The target is an Ecp2 effector protein domain-containing protein from Nectriaceae.

Target sequence: MFKTILMALLATQGLCNATGSMRQARVLGRESPPQIDHFGWQAFTEYTGIDAKQYIESPAQGLPESFSCTKGEGPERLDCPAAISAWEGQVEDDHIHVNAGQCISATDGECRTVLCAPLGHLRIHIEEIIGRMWNPLSMRCVLGGYGGILQSEDSAFVIEMGRPL

Starting minibinder sequence: SIPPTEEFLKNADEQQKELNEKIAKMEQALAEGKLSEEQAERHREIIEAIEKQLRKIEEFKQQ

Modelled complex:
């Protein structure tokens, strides 16, 4: 009688304590803060395939805002709300600032959101950025399993949603 | 161009379902009380972000 009870307790304890509890806590408790990175517009154009020379030589004066869905696997759509919301920590006076020729990325899990200022210093209200990350990029591209890139009117800024590099 | 309204509504419904399922899973983790204070705070922040997105989806469906 005592040996049978002891063996049952050990088997249950070994399975639950060693693997399930540690794995579950690690997965659930590793919702790390969003990762914020700064990088150059040239690097952005290299991995997206955008023609950086075209932006410099022929500024998109008078061109309307446009977007397209990218080829390949898009970001994990369930991670994107937190990656979008991460921009709330990147404001001064409700505005995001991006130096000329620079990009900022905010990554949470398998969703990476990017804002670039290819032509000049950008000072923009945060709602103008996260709004576009929602519509059209999330609603038209991310929900369909794609990444997306949006070019603002006159190319003042570029927004991307994709997987982490 | 704007995709058809039916396609938008289907995608929006799928995302709302998935986001609500993620919230439920995260709320369960908070209720179990096994998270550190830092982990719990992060879960609440993510839940709030998801709730904002759920509201924006509903607004989108009404346009």
């Amino acid at each position: 009688m005592f040996k049978t009870i002891l063996m049952a307790l050990l088997a249950t304890q070994g399975l639950c304590n060693a693997t399930g509890s540690m794995r579950q806590a690690r997965v659930l408790g590793r919702e790390s803060p969003p990762q914020i990175d700064h990088f150059g517009w040239q690097a952005f154009t290299e991995y997206t395939g955008i023609d950086a020379k075209q932006y410099i030589e022929s500024p998109a004066q008078g061109l309307p805002e446009s977007f397209s869905c990218t080829k390949g696997e898009g970001p994990e759509r369930l991670d994107c709300p937190a990656a979008i919301s991460a921009w709330e920590g990147q404001v001064e006076d409700d505005h995001i600032h991006v130096n000329a020729g620079q990009c900022i990325s905010a990554t949470d899990g398998e969703c990476r959101t990017v804002l670039c200022a290819p032509l000049g210093h950008l000072r923009i209200h945060i709602e103008e950025i996260i709004g576009r990350m929602w519509n059209p990029l999330s609603m038209r591209c991310v929900l369909g399993g794609y990444g997306g890139i949006l070019q603002s009117e006159d190319s003042a800024f570029v927004i991307e949603m994709g997987r982490p590099l | 161009s704007i995709p058809p309204t039916e396609e938008f509504l289907k995608n929006a419904d799928e995302q709302q379902k998935e986001l609500n399922e993620k919230i439920a899973k995260m709320e369960q983790a908070l209720a179990e009380g096994k998270l550190s204070e830092e982990q719990a705070e992060r879960h609440r922040e993510i839940i709030e972000a998801i709730e904002k997105q759920l509201r924006k989806i509903e607004e989108f469906k009404q346009q």

All structures and outcomes described here were predicted by computer, and none was measured in an experiment.

The first step was L35F. The binder's Leu35 sat in a loop and only grazed the target's Leu28. The result was a predicted loss, and the starting design was kept. The variant could not be placed on the target with confidence, so there were no reliable contacts to explain the loss.

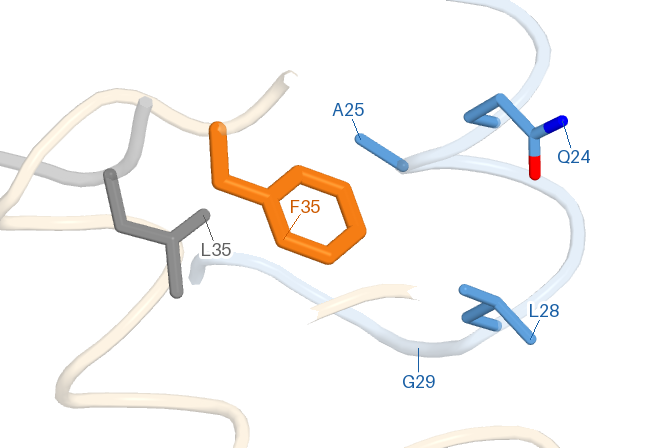
L35F is shown with target residues Gln24, Ala25, Leu28 and Gly29, with the old side chain in gray, the new one in orange and the target's residues in blue. Only one of the repeated predictions is pictured each time, with dashes for its possible hydrogen bonds; the text goes by what most predictions agree on, which may be fewer bonds.

Next came E18V+K22R, both in the binder's first helix. Glu18 had formed a salt bridge with the target's Arg77, while Lys22 had paired with the target's Asp79 and hydrogen-bonded to the backbone of its Leu78. The modelled interaction got weaker, and both changes were dropped. No dependable binding arrangement emerged. Valine cannot form a salt bridge, and arginine presents its charge in a different geometry from lysine, so either change could have been responsible.

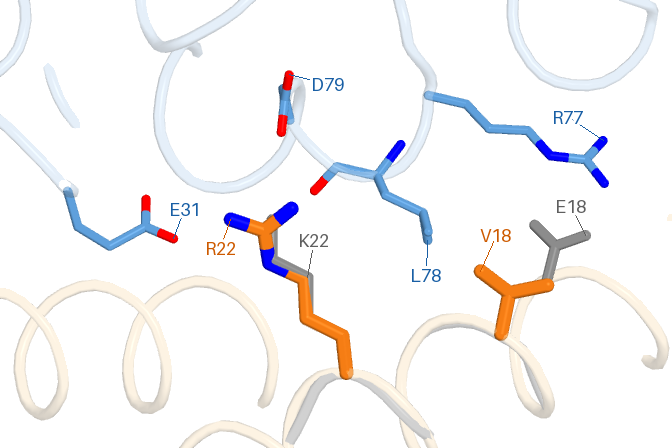
E18V+K22R is overlaid on the earlier design's pose, with target residues Glu31, Arg77, Leu78 and Asp79.

R42Y altered the second helix. The binder's Arg42 had lain against the target's Glu31 and Pro33, hydrogen-bonded to its Ser32 backbone and formed a salt bridge with its Asp108. The change was predicted to be damaging and was not kept. The variant's position on the target was uncertain, but a rigid aromatic ring may have been a poor fit beside this loop and its acidic surroundings.

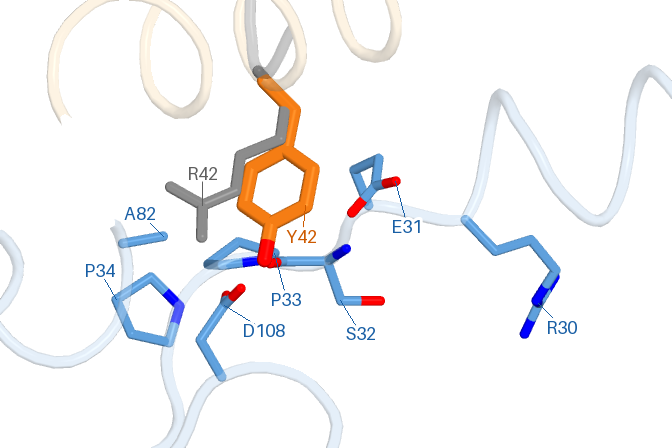
R42Y is overlaid on the earlier design's pose, near target residues Glu31, Ser32, Pro33 and Asp108.

L19F enlarged a side chain in the first helix, where Leu19 had made only faint contact with the target's Leu78 and Pro81. It brought a large predicted gain, and the variant became the best design so far. Phe19 rested against the target's Arg77, Leu78, Pro81 and Leu143, suggesting that the ring covered a largely nonpolar surface that leucine had scarcely reached in this design.

Other contacts shifted too and may have contributed. The binder's Gln15 gained a hydrogen bond to the backbone of target Leu143, its Gln53 reached that leucine while its Asn11 lost touch with it, and its Lys52 met target Trp134.

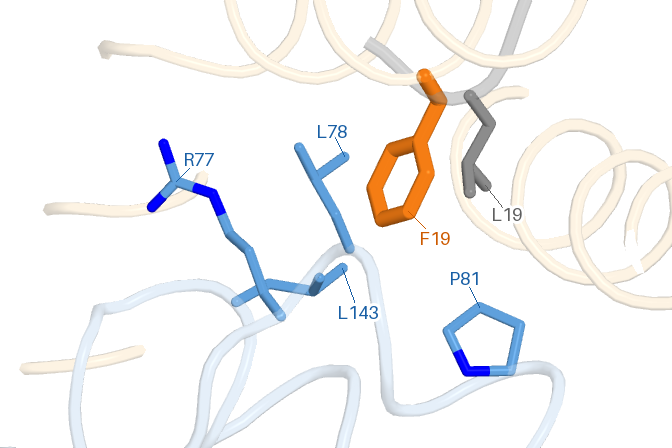
L19F is shown with target residues Arg77, Leu78, Pro81 and Leu143.

With Phe19 in place, the next step was F8E, near the start of the first helix. Phe8 had been leaning on the target's Met139 and Leu143. The modelled interaction got much stronger, and Glu8 was carried forward. It lay along the target's Arg140 and formed a salt bridge with it, so a complementary charge apparently served this position better than a hydrophobic ring. Among the accompanying shifts, the binder's Asn11 returned to target Leu143, while its Glu18 lost the salt bridge to target Arg77.

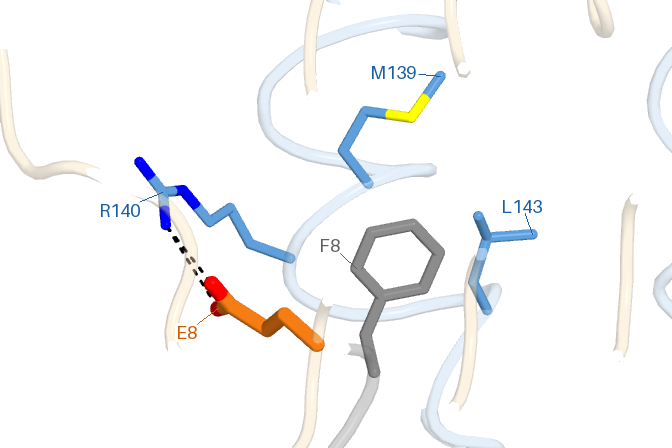
F8E is shown with target residues Met139, Arg140 and Leu143.

A49G removed the methyl group of Ala49, in the second helix, which had rested on the target's Pro81. This was predicted to destabilize the complex greatly, so alanine stayed. Gly49 made only glancing contact with the target's Pro81 and Ser85. The likely costs were the loss of a snug nonpolar contact and the flexibility of glycine, which tends to loosen a helix.

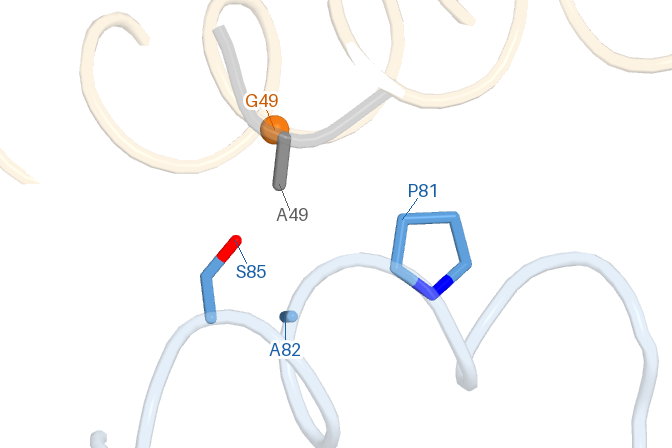
A49G is shown with target residues Pro81, Ala82 and Ser85.

P3E+A49L combined a change in the binder's opening loop, where Pro3 had just brushed the target's Arg140, with a larger replacement for Ala49 against the target's Pro81. The pair gave a large predicted loss and was discarded. Glu3 remained at the fringe of target Arg140, while Leu49 touched target Pro81, Ala82 and Ser85. Meanwhile, the binder's Lys22 lost its links to target Leu78 and Asp79. Leucine may have wedged the binder out of position, although its effect could not be separated from that of P3E.

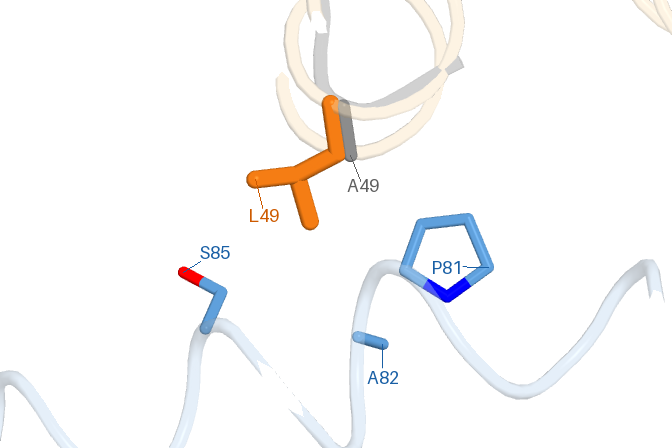
A49L is shown with target residues Pro81, Ala82 and Ser85, with the old binder overlaid on the new pose.

N11D exchanged an amide for an acid in the first helix, where Asn11 had touched the target's Leu143. The modelled interaction weakened, and Asn11 was retained. Asp11 touched the same leucine, so the contacts alone did not explain the result. One possibility is that a charged group was more costly to draw out of water beside a nonpolar side chain.

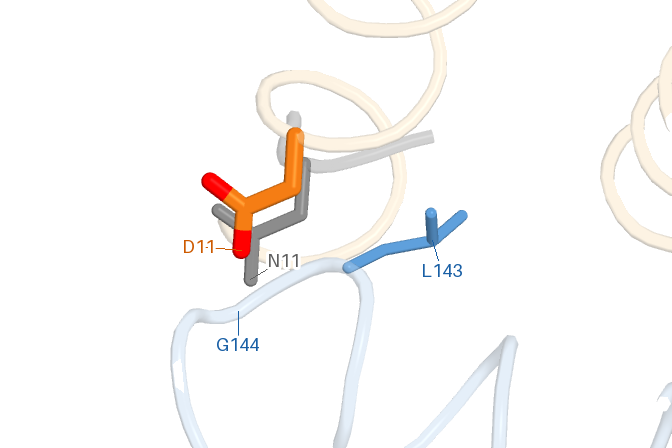
N11D is shown with target residues Leu143 and Gly144.

E8Q made the opposite exchange, acid to amide, at the binder residue that formed a salt bridge with the target's Arg140. It was predicted to be damaging, and Glu8 stayed. Gln8 still lay against the arginine and hydrogen-bonded to it, but the charge pairing was gone. Because glutamine and glutamate have nearly the same shape, this comparison pointed to the negative charge itself as useful.

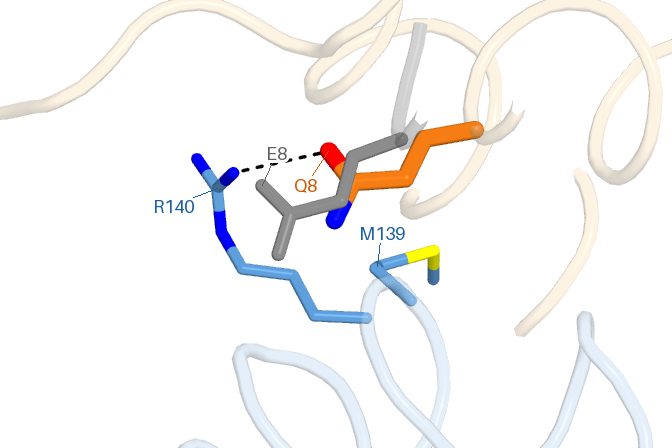
E8Q is shown with target residues Met139 and Arg140.

A49T put a branched, polar side chain where the binder's Ala49 met the target's Pro81. The modelled interaction became much weaker, and the change was rejected. Thr49 reached the target's Pro81 and Ser85, but the binder's Lys22 lost its bonds to target Leu78 and Asp79, and its Phe19 parted from target Arg77. New polar links to that arginine from the binder's Glu14, Gln15 and Glu18 did not compensate. Taken with the glycine and leucine variants, this suggested a site that needed a methyl group and had room for little more.

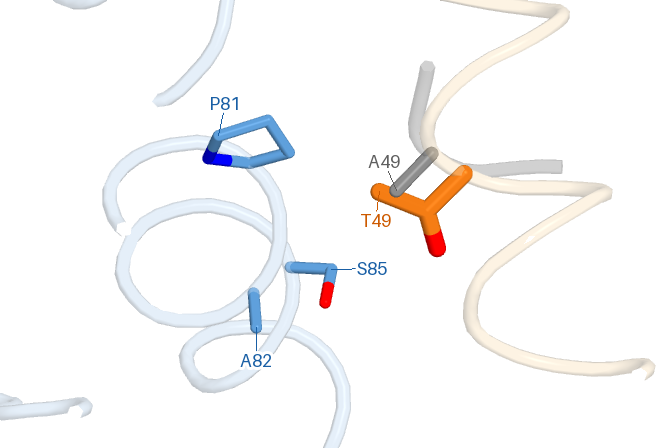
A49T is shown with target residues Pro81, Ala82 and Ser85.

N11S shortened the binder's Asn11, which sat against the target's Leu143. The outcome was a predicted loss, leaving the best design so far unchanged. Ser11 hydrogen-bonded to the backbone of that leucine, and the binder's Glu18 regained its salt bridge with target Arg77, so added polar bonds were no guarantee of improvement. Asparagine may have suited the site by being both larger than serine and, unlike aspartate, neutral.

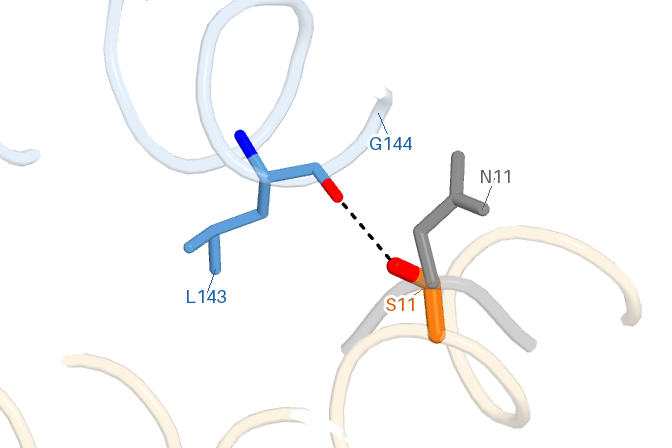
N11S is shown with target residues Leu143 and Gly144.

Q15A+K56V made a change in each helix. Gln15 had contacted the target's Arg77 and Leu143, and Lys56 had lain against its Trp134. The pair was predicted to stabilize the complex, and this variant became the best design so far. Ala15 kept the same neighbors, while Val56 touched target Met139 as well as Trp134. The salt bridge from binder Glu18 to target Arg77 returned, and one from binder Lys52 to target Glu88 disappeared. Alanine may have steadied the helix or left more room for the arginine, and valine added nonpolar contact, but this step alone could not divide the credit.

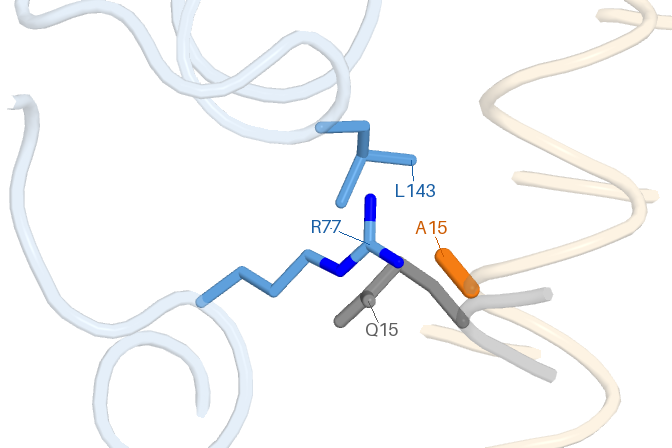
Q15A is shown with target residues Arg77 and Leu143.

R42V was tried on this new background, in which the binder's Arg42 touched the target's Pro34 and paired with its Asp108. The change was predicted to be tolerated, with no clear benefit, so Arg42 remained. Val42 gave up the salt bridge and touched the target's Glu31 instead. That bridge therefore seemed dispensable here, and the earlier predicted loss with tyrosine may have reflected the ring's bulk or the different background.

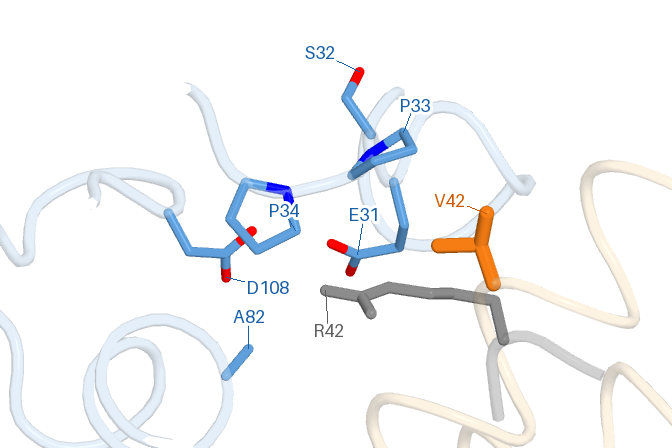
R42V is shown near target residues Glu31, Pro33, Pro34 and Asp108.

I2R changed the opening loop, where the backbone of Ile2 hydrogen-bonded to the target's Arg140. The modelled interaction stayed about as strong, and Ile2 was kept. Arg2 preserved the bond, which did not require a particular side chain. It also lay against the target arginine, but any benefit may have been offset by bringing like charges together.

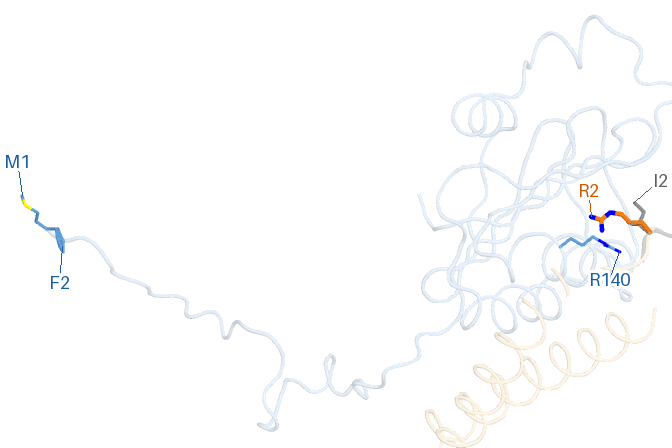
I2R is shown with target residues Met1, Phe2 and Arg140.

Q63E added an acidic side chain at the binder's C-terminus, where Gln63 had only skimmed the target's Asn135 and Arg140. There was no appreciable predicted gain or loss, and the change was not adopted. Glu63 did form a salt bridge with target Arg140. It may have added little because chain ends tend to be mobile and the binder's Glu8 already paired with that arginine.

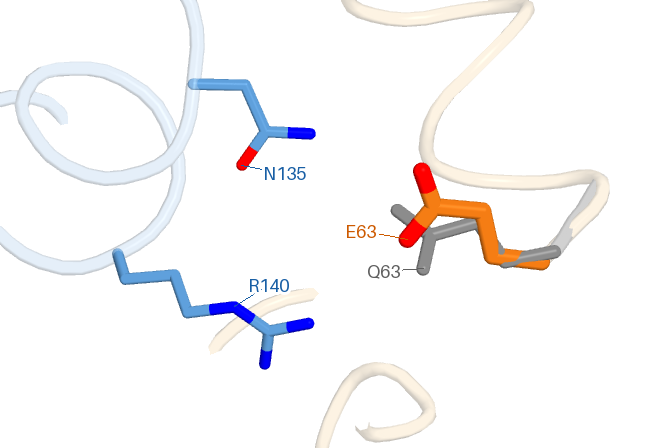
Q63E is shown with target residues Asn135 and Arg140.

E38S replaced a glutamate early in the second helix that had touched the target's Glu31. The predicted effect was neutral, and Glu38 stayed. Ser38 made no lasting contact with the target, and the binder's Lys22 came near the like-charged target Arg30. A contact between two acidic side chains had probably been worth little to begin with.

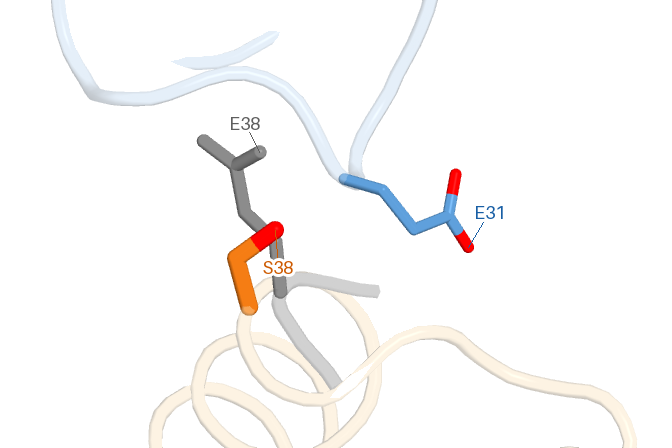
E38S is shown with target residue Glu31.

V56K restored the original lysine where the binder's Val56 touched the target's Trp134 and Met139. The reversal was predicted to be tolerated, without improvement, so Val56 was retained. Lys56 kept contact with the tryptophan but not the methionine. Since this variant still carried Ala15, the earlier predicted gain from Q15A+K56V most likely came mainly from Q15A.

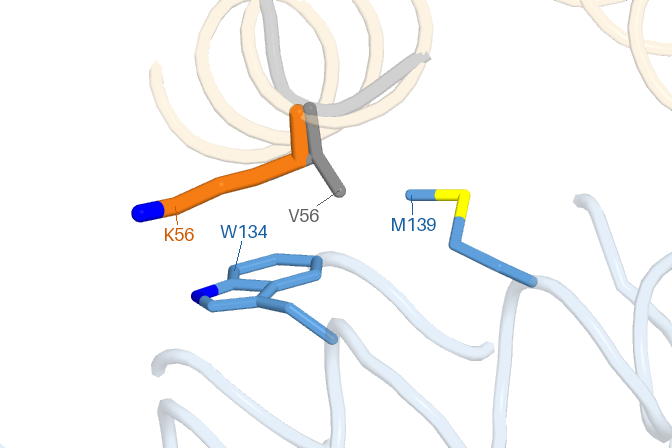
V56K is shown with target residues Trp134 and Met139.

F19L likewise restored a starting residue, at a point when the binder's Phe19 lay against the target's Arg77, Leu78 and Pro81. The modelled interaction was essentially unchanged, and Phe19 stayed. Leu19 contacted only target Leu78, which gained a contact with the binder's Glu18 and lost one with its Lys22. The contacts did not explain why a change once predicted to be so advantageous could now be undone at no clear cost. Perhaps the changes adopted since then held the binder in place well enough to make the ring less important.

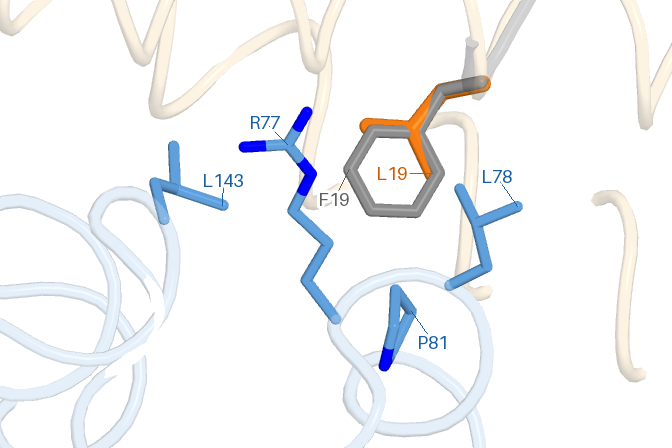
F19L is shown with target residues Arg77, Leu78, Pro81 and Leu143.

The best design overall carried F8E+Q15A+L19F+K56V. It showed a large predicted gain over the starting design, and its interface was modelled with confidence.

Final sequence: SIPPTEEELKNADEAQKEFNEKIAKMEQALAEGKLSEEQAERHREIIEAIEKQLRVIEEFKQQ

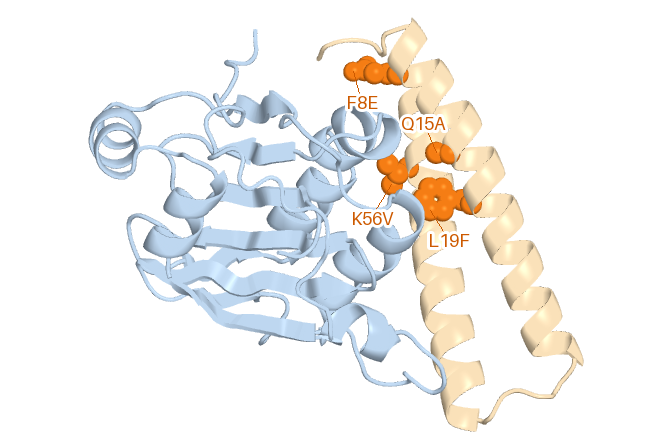
The final complex is shown with the target in pale blue, the binder in pale orange and the side chains that differ from the start as orange spheres.

Overall, the predictions favored a binder whose two helices covered the target's nonpolar Leu78, Pro81, Trp134, Met139 and Leu143, with complementary charges alongside. On the first helix, they favored an acid at position 8 to pair with target Arg140, a neutral asparagine at 11 beside target Leu143, and probably a small alanine at 15. Position 19 suited a hydrophobic side chain, with phenylalanine strongly preferred at first and leucine comparable later. The binder's Glu18 and Lys22, facing target Arg77 and Asp79, appeared worth keeping, though they were only changed together.

On the second helix, the clearest predicted preference was for alanine at 49, against target Pro81. The binder's Ile50, Lys52, Gln53, Ile57 and Phe60 covered much of the remaining nonpolar surface but were never varied. Position 56 accepted valine or lysine, and the changes tried at 2, 38 and 63 made little difference, as did valine at 42. The predictions argued against glycine or larger residues at 49, removing the charge at 8, and aspartate or serine at 11. In the starting design at least, they also disfavored phenylalanine at 35 and tyrosine at 42.